# A nanobody against an Aphanomyces astaci protein domain

The target was the U3 small nucleolar RNA-associated protein 6 N-terminal domain-containing protein of Aphanomyces astaci.

Target sequence: MADAVQYVMEKMIPELEDLQHLQIFTKDEVRQIVQKRRDFEYTMKRTPLRKVDCLRYIEYELNLDALRRQRKKRMGLTKLSLSDHSGMQRVHNIFDRALMKHRGDVDLWLQHIAFCKNTGSSKLLSKLFTK

Starting nanobody, numbered sequentially like the target: QVQLQESGGGLVQAGGSLRLSCAASGSSFGTRFMTWYRQAPGKQREWVATMLSEVVKVYASSVEGRFTLSRDNAKNTVYLQMNSLKPEDTAVYYCNLLDDDDEYWGQGTQVTVSS

Structure prediction before any mutation:
Amino acid sequence: MADAVQYVMEKMIPELEDLQHLQIFTKDEVRQIVQKRRDFEYTMKRTPLRKVDCLRYIEYELNLDALRRQRKKRMGLTKLSLSDHSGMQRVHNIFDRALMKHRGDVDLWLQHIAFCKNTGSSKLLSKLFTK
Amino acid sequence: QVQLQESGGGLVQAGGSLRLSCAASGSSFGTRFMTWYRQAPGKQREWVATMLSEVVKVYASSVEGRFTLSRDNAKNTVYLQMNSLKPEDTAVYYCNLLDDDDEYWGQGTQVTVSS
């Protein structure tokens, strides 16, 4: 693998294909998502990694997941798929990486814990819809 | 330089409501993260709530379900709606703005909840 960002981007391919196959996002929209995520992932490699850059990436992913949920609902899609879980897992991963670089930031830890409680609720809902 | 001004504090009876405001001058909230903290006498400052995005807000467990964040970008102001107030909510409430390499604090607004 030529660099670490490319490795991370390649792991996103199944989610992106799922979103495009379900027609939740167009091919052009997926291309824009890839570009934004690549830019954020390069920022995550900076030394020193700033907390605000992590929060900007988190914000982007949360807004994207909100748009995905809105479109899925409007389209009447109810079946769970890979992309229903990927966005929140990515946000957790970004928090984890931020906390590794900001271990003494108690408030960032508390924010992550509060977010995990929200994701736990989403996880319970996902189990119900899997049937 | 960014300046933050809290307002909306006061004396209220238990079970009542208050809405705190934090207005920023010199910058907009569009690229910045606002957090509310509180500090009761003799205690350490406590995280209360953060707006992670326009649709996702996170709250301390002690206030979840009772406090609500909102933002008015046109007025460059963040609000903390505090409902079902309890005596233990008595504190000075501070807004905090995180932007790039800078962190800004307001002067605080006193909230007192009587039984």
């Amino acid at each position: 693998m030529a660099d670490a960002v490319q490795y991370v981007m390649e792991k996103m391919i199944p989610e992106l294909e799922d979103l495009q196959h379900l027609q939740i996002f167009t091919k052009d929209e997926v291309r824009q998502i890839v570009q934004k995520r690549r830019d954020f992932e390069y920022t995550m490699k900076r030394t020193p990694l700033r907390k605000v850059d992590c929060l900007r990436y988190i914000e982007y992913e949360l807004n994207l997941d909100a748009l995905r949920r809105q479109r899925k609902k409007r389209m009447g899609l109810t079946k769970l798929s890979l992309s229903d879980h990927s966005g929140m897992q990515r946000v957790h991963n970004i928090f984890d990486r931020a906390l590794m670089k900001h271990r003494g930031d108690v408030d960032l830890w508390l924010q992550h814990i509060a977010f995990c409680k929200n994701t736990g609720s989403s996880k319970l809902l996902s189990k119900l819809f899997t049937k | 330089q960014v300046q933050l001004q809290e307002s909306g504090g006061g004396l209220v009876q238990a079970g009542g409501s208050l809405r705190l405001s934090c207005a920023a001058s010199g910058s907009s909230f569009g690229t910045r993260f606002m957090t509310w903290y509180r500090q009761a006498p003799g205690k350490q400052r406590e995280w209360v709530a953060t707006m992670l995005s326009e649709v996702v807000k996170v709250y301390a467990s002690s206030v979840e379900g009772r406090f609500t964040l909102s933002r008015d970008n046109a007025k460059n102001t963040v609000y903390l709606q505090m409902n079902s107030l309890k005596p233990e909510d008595t504190a000075v409430y501070y807004c905090n703005l995180l932007d790039d390499d800078d962190e800004y604090w307001g002067q605080g607004t006193q909230v007192t909840v009587s039984s």

All structures and outcomes here were computed, and none was tested experimentally.

## 1. K57A

The predicted interaction with the target benefited from K57A, and this variant replaced the starting design as the current lead. The binder's CDR2 lysine had only grazed target N118, and alanine did the same. Shedding a flexible, charged side chain may have helped, but the contacts did not explain the gain.

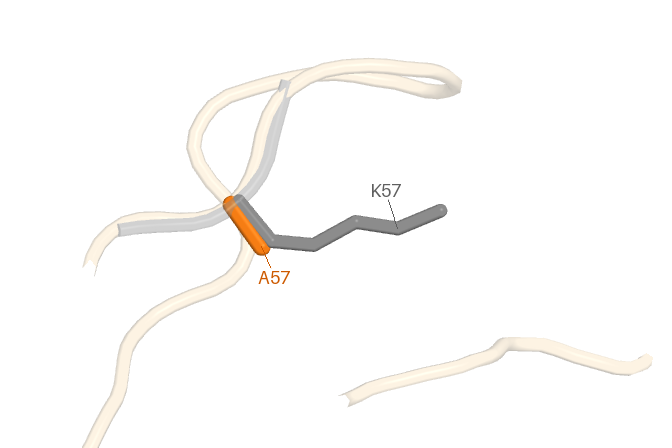
K57A, with the old side chain gray and the new one orange; target residues, blue in the close-ups, are too distant to appear here. The close-ups each come from a single predicted structure, whose polar contacts are dashed; the text goes by what most predictions agree on, which may be fewer bonds.

## 2. S53T

With S53T in CDR2, predicted affinity worsened sharply. Threonine kept serine's packing against target E59 and L62 and also reached N63. However, binder L52 lost contact with target F95, and binder V56 with target L62. The added methyl group probably nudged the loop, trading hydrophobic packing for a less useful contact.

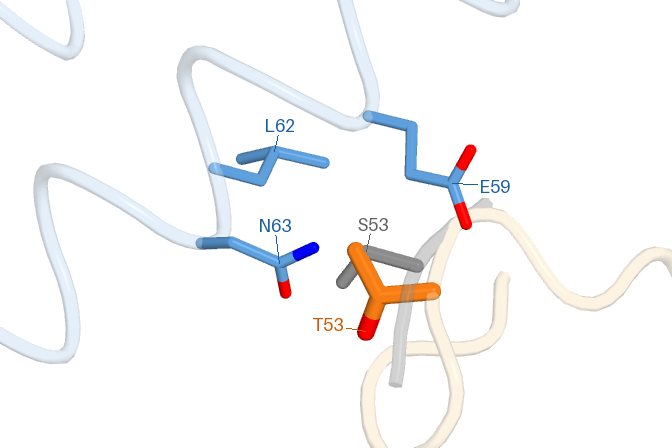
S53T beside target E59, L62 and N63.

## 3. L52R

Against the target, the L52R variant was predicted to perform far worse than the current lead. This CDR2 leucine had rested on target L62 and F95, whereas the arginine variant had no reliable binding pose. A long, charged side chain was presumably a poor match for that hydrophobic patch.

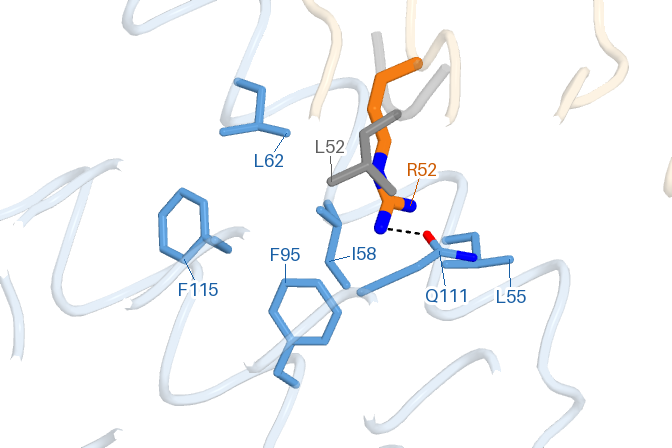
L52R among target residues including L55, L62, F95 and F115.

## 4. L52S

Comparing L52S with the current lead, predicted binding favored the lead by a wide margin. The model could not place this variant with confidence. Serine was small and uncharged, so arginine's bulk and charge were unlikely to be the whole story: both swaps removed leucine's nonpolar fit against target L62 and F95.

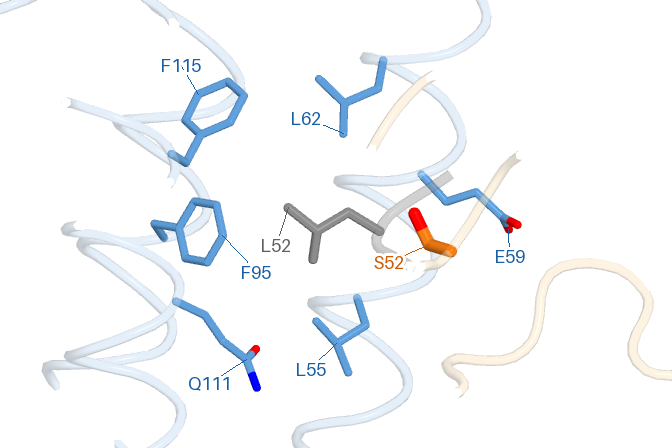
L52S laid onto the earlier design's pose, near target L62, F95 and F115.

## 5. L52P, S53P and D101P

Carrying L52P, S53P and D101P, the nanobody was expected to bind much more weakly than the current lead. No dependable pose emerged. The swaps replaced the CDR2 residues that packed on target E59, L62 and F95, along with a CDR3 aspartate paired with target R50. Adjacent prolines could also have distorted CDR2, though the individual effects could not be separated.

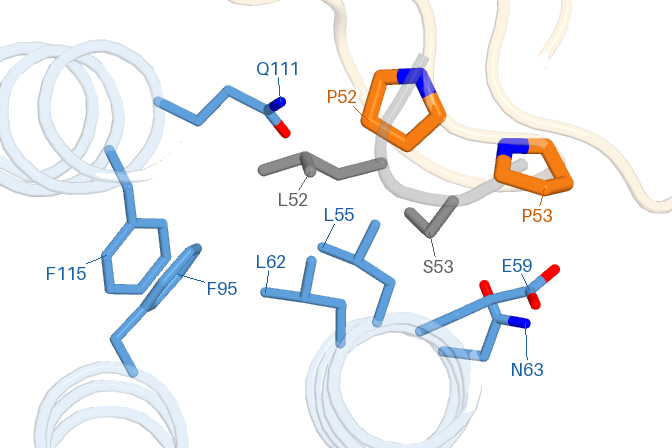
L52P and S53P near target E59, L62, N63 and F95.

## 6. V55T, A57S and D100E

The modelled interaction suffered heavily with V55T, A57S and D100E. In CDR2, T55 brushed target L62 and N63 as well as A66, which valine had skimmed, and S57 stayed at the fringe of target N118. In CDR3, E100 kept the salt bridge to target R56 and added one to R50. These contacts did not account for the decline, and the extra ion pair did not prevent it.

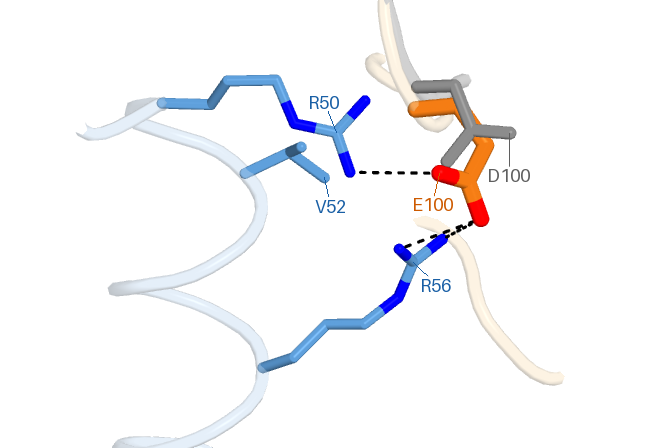
D100E beside target R50, V52 and R56.

## 7. L98S

Against the target, L98S was predicted to fare much worse than the current lead. The CDR3 leucine had packed against target V52, and with serine the binding pose became uncertain. A short, polar side chain probably could not supply the same hydrophobic cover.

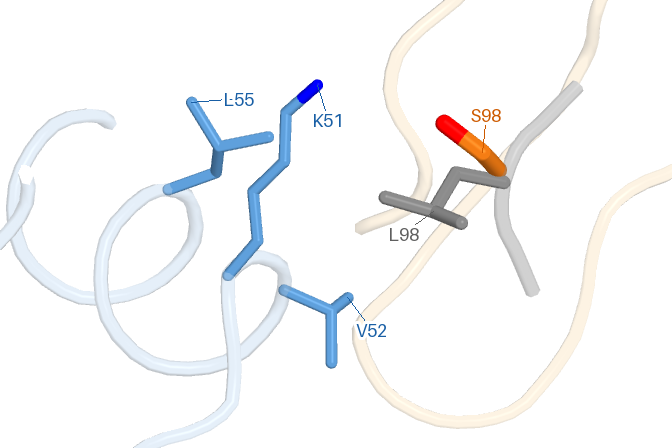
L98S laid onto the earlier design's pose, near target K51, V52 and L55.

## 8. L52A

In predicted binding, L52A fell far behind the current lead. It too lacked a credible pose. Alanine was nonpolar, but its methyl group was presumably too short to reach target L62 and F95. Together, the swaps at binder position 52 suggested that size mattered as well as hydrophobicity.

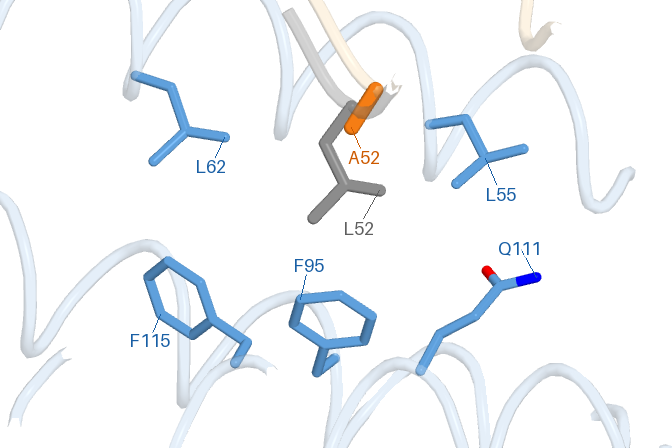
L52A laid onto the earlier design's pose, near target L55, L62 and F95.

## 9. V58G

Carrying V58G, the nanobody was expected to be a far weaker binder than the current lead. The CDR2 valine had lain against target Q111, A114 and F115, and without it no convincing pose was found. Glycine likely left that helical surface uncovered and may also have loosened the binder's backbone.

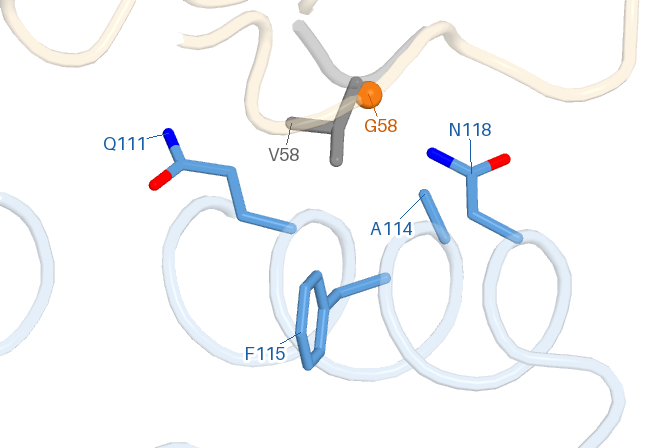
V58G laid onto the earlier design's pose, near target Q111, A114, F115 and N118.

## 10. F29S

The computed interaction benefited from F29S, which joined K57A in the current lead. The CDR1 phenylalanine had made no persistent contact with the target, and serine only skimmed target R56. So faint a contact hardly explained the gain, although a smaller residue might have let the loop settle differently.

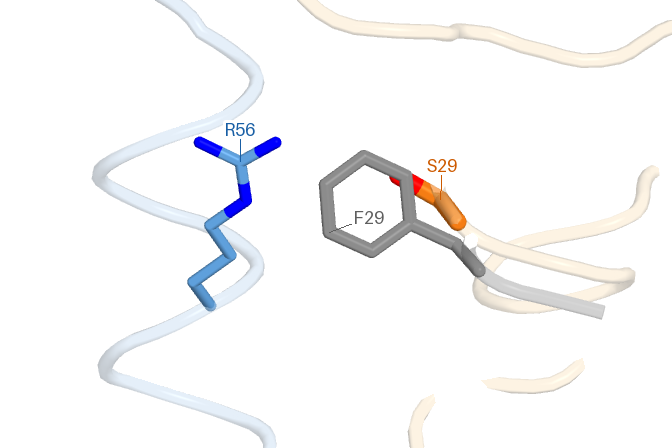
F29S near target R56.

## 11. E54D, Y59F and L98I

With E54D, Y59F and L98I, predicted affinity was roughly maintained, and the current lead stayed. In CDR2, E54 had barely reached target N63, whereas D54 packed against it and hydrogen-bonded to it, but also approached the like-charged target E59. These effects may have offset each other. Binder F59 grazed target A114 as tyrosine had. In CDR3, I98 preserved leucine's packing on target K51 and V52, consistent with their similar size and nonpolar character.

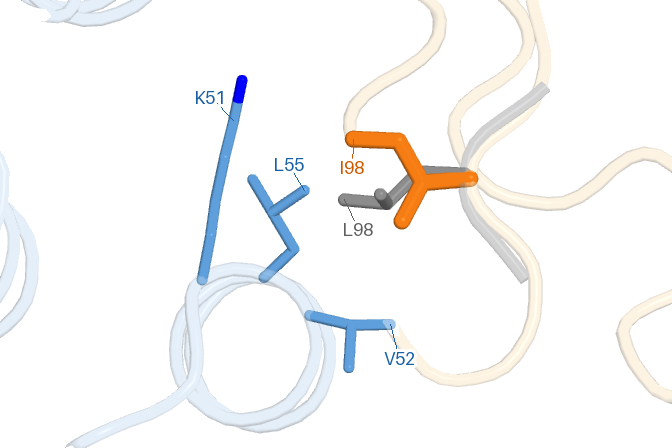
L98I beside target K51, V52 and L55.

## 12. V58I, L98D and D100S

Against the target, the variant with V58I, L98D and D100S was predicted to perform worse than the current lead. Binder I58 retained valine's contacts with target Q111, A114 and F115. In CDR3, however, D98 lost the packing on target K51 and scarcely met V52, while S100 exchanged salt bridges to target R50 and R56 for a hydrogen bond to R56.

Elsewhere, binder Y37 left target D107, and binder T50 lost its hydrogen bond to target Q111. The CDR3 losses were plausible causes, but neither swap was tested alone.

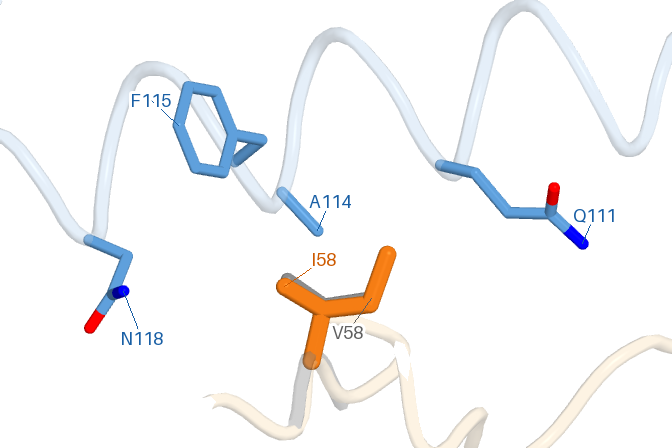
V58I beside target Q111, A114, F115 and N118.

## 13. F33E

Between F33E and the current lead, the lead held a large advantage in predicted binding. The CDR1 phenylalanine had spread across target L55, R56 and E59, and the glutamate variant could not be positioned reliably. Although glutamate might have paired with target R56, it lacked the ring's broad surface and could have been repelled by target E59.

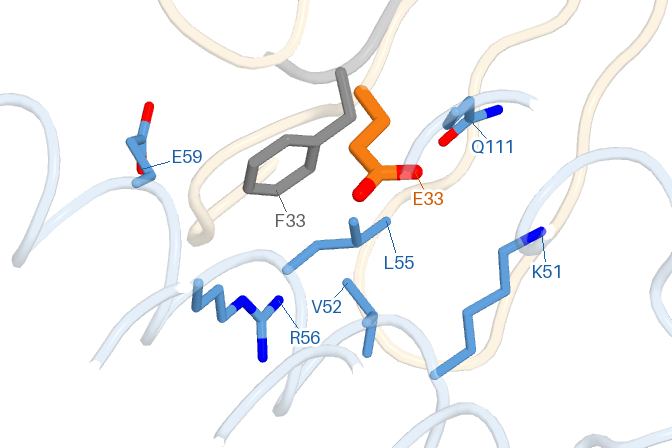
F33E laid onto the earlier design's pose, near target V52, L55, R56 and E59.

## 14. D101K

Carrying D101K, the nanobody was expected to bind about as well as the current lead, which was kept. In that lead, the CDR3 aspartate packed against target R50, whereas lysine made no lasting contact. Binder D100 gained a backbone hydrogen bond to target R50 while nearing the like-charged target D53. Tolerance of a charge reversal suggested that position 101 contributed little.

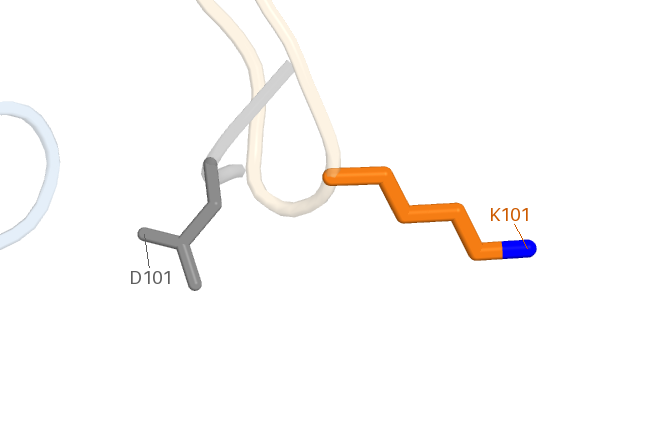
D101K, with the old binder laid onto the new pose and no target residue close enough to draw.

## 15. R32Y, S53T and V58I

The predicted interaction suffered severely with R32Y, S53T and V58I. No trustworthy pose remained. In CDR1, R32 had formed a salt bridge with target E59, despite lying near the positive target R56, and tyrosine could not supply that charge. The CDR2 swaps enlarged residues facing target E59 and L62, and Q111, A114 and F115, respectively. S53T had been damaging alone and was a likely contributor, so the cost of R32Y remained unknown.

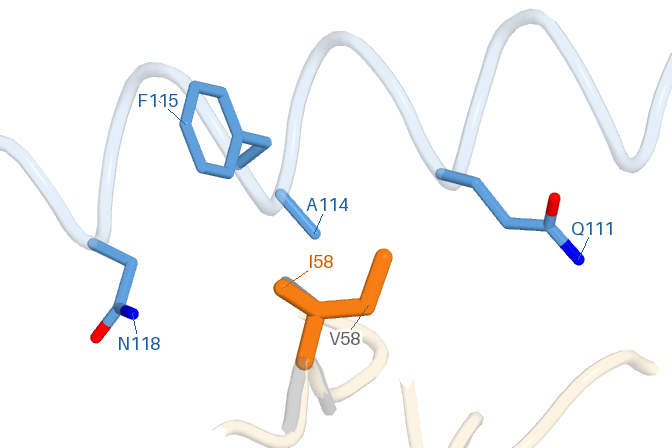
V58I near target Q111, A114, F115 and N118.

## 16. D101Y

With D101Y, computed affinity was essentially unchanged, and the swap was not carried forward. Like lysine, tyrosine gave up the packing on target R50 and found no stable partner, while binder D100 again gained a backbone hydrogen bond to that arginine. This neighbor may have compensated in both variants.

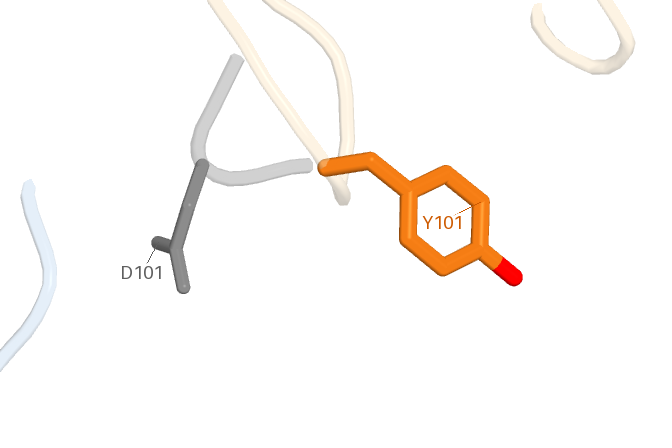
D101Y, with the old binder laid onto the new pose and no target residue near enough to show.

## 17. V55T, V56Y and V58I

Against the target, the variant with V55T, V56Y and V58I, all in CDR2, was predicted to outperform the current lead, and it took over. Binder Y56 kept valine's packing on target L62 and F115 and added a hydrogen bond to N118. Binder I58 held target Q111 and F115 but no longer A114, and T55 lost valine's faint contact with target A66.

The gain came even though binder Y37 lost its hydrogen bond to target D107 and binder T50 parted from target Q111. Tyrosine's ring and hydroxyl plausibly suited a hydrophobic patch with a polar rim, but the credit belonged to the combination.

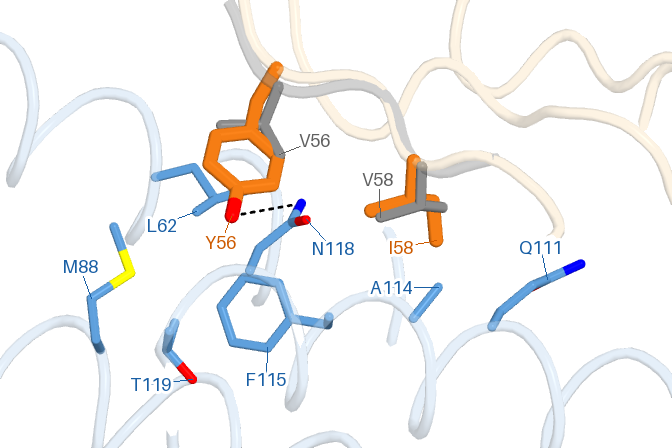
V56Y and V58I among target residues including L62, Q111, F115 and N118.

## The resulting design

The best design carried F29S, V55T, V56Y, K57A and V58I. It had a confidently modelled interface and was predicted to bind far better than the starting nanobody.

Final sequence: QVQLQESGGGLVQAGGSLRLSCAASGSSSGTRFMTWYRQAPGKQREWVATMLSETYAIYASSVEGRFTLSRDNAKNTVYLQMNSLKPEDTAVYYCNLLDDDDEYWGQGTQVTVSS

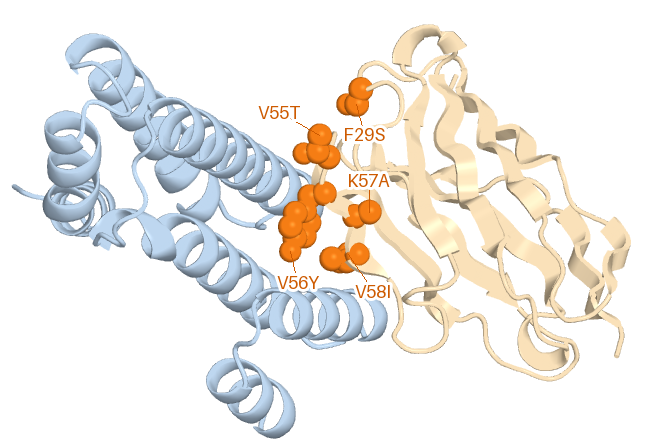
The final complex, with the target pale blue, the binder pale orange and side chains that differ from the start as orange spheres.

## What this target wants from a binder

The predictions favored nonpolar side chains of adequate size on the target's helices. Binder L52 covered target L62 and F95, F33 spanned target V52, L55, R56 and E59, valine or isoleucine at 58 met target Q111 and F115, and leucine or isoleucine at 98 met target K51 and V52. Shrinking these anchors or giving them a charge fared poorly wherever it was tried. Binder position 53 favored serine over the bulkier threonine, while position 56 accommodated a tyrosine that reached target N118. Framework W47 packed on target D107, L110, Q111 and A114 but was never varied.

Salt bridges completed the modelled interface: binder D100 with target R50 and R56, binder R32 with target E59, and framework R45 with target D107. None was tested in isolation. Binder D101 also paired with target R50 but appeared replaceable, and small residues were favored at the peripheral binder positions 29 and 57. Overall, the predictions favored preserving hydrophobic packing and avoiding new contacts that came at its expense.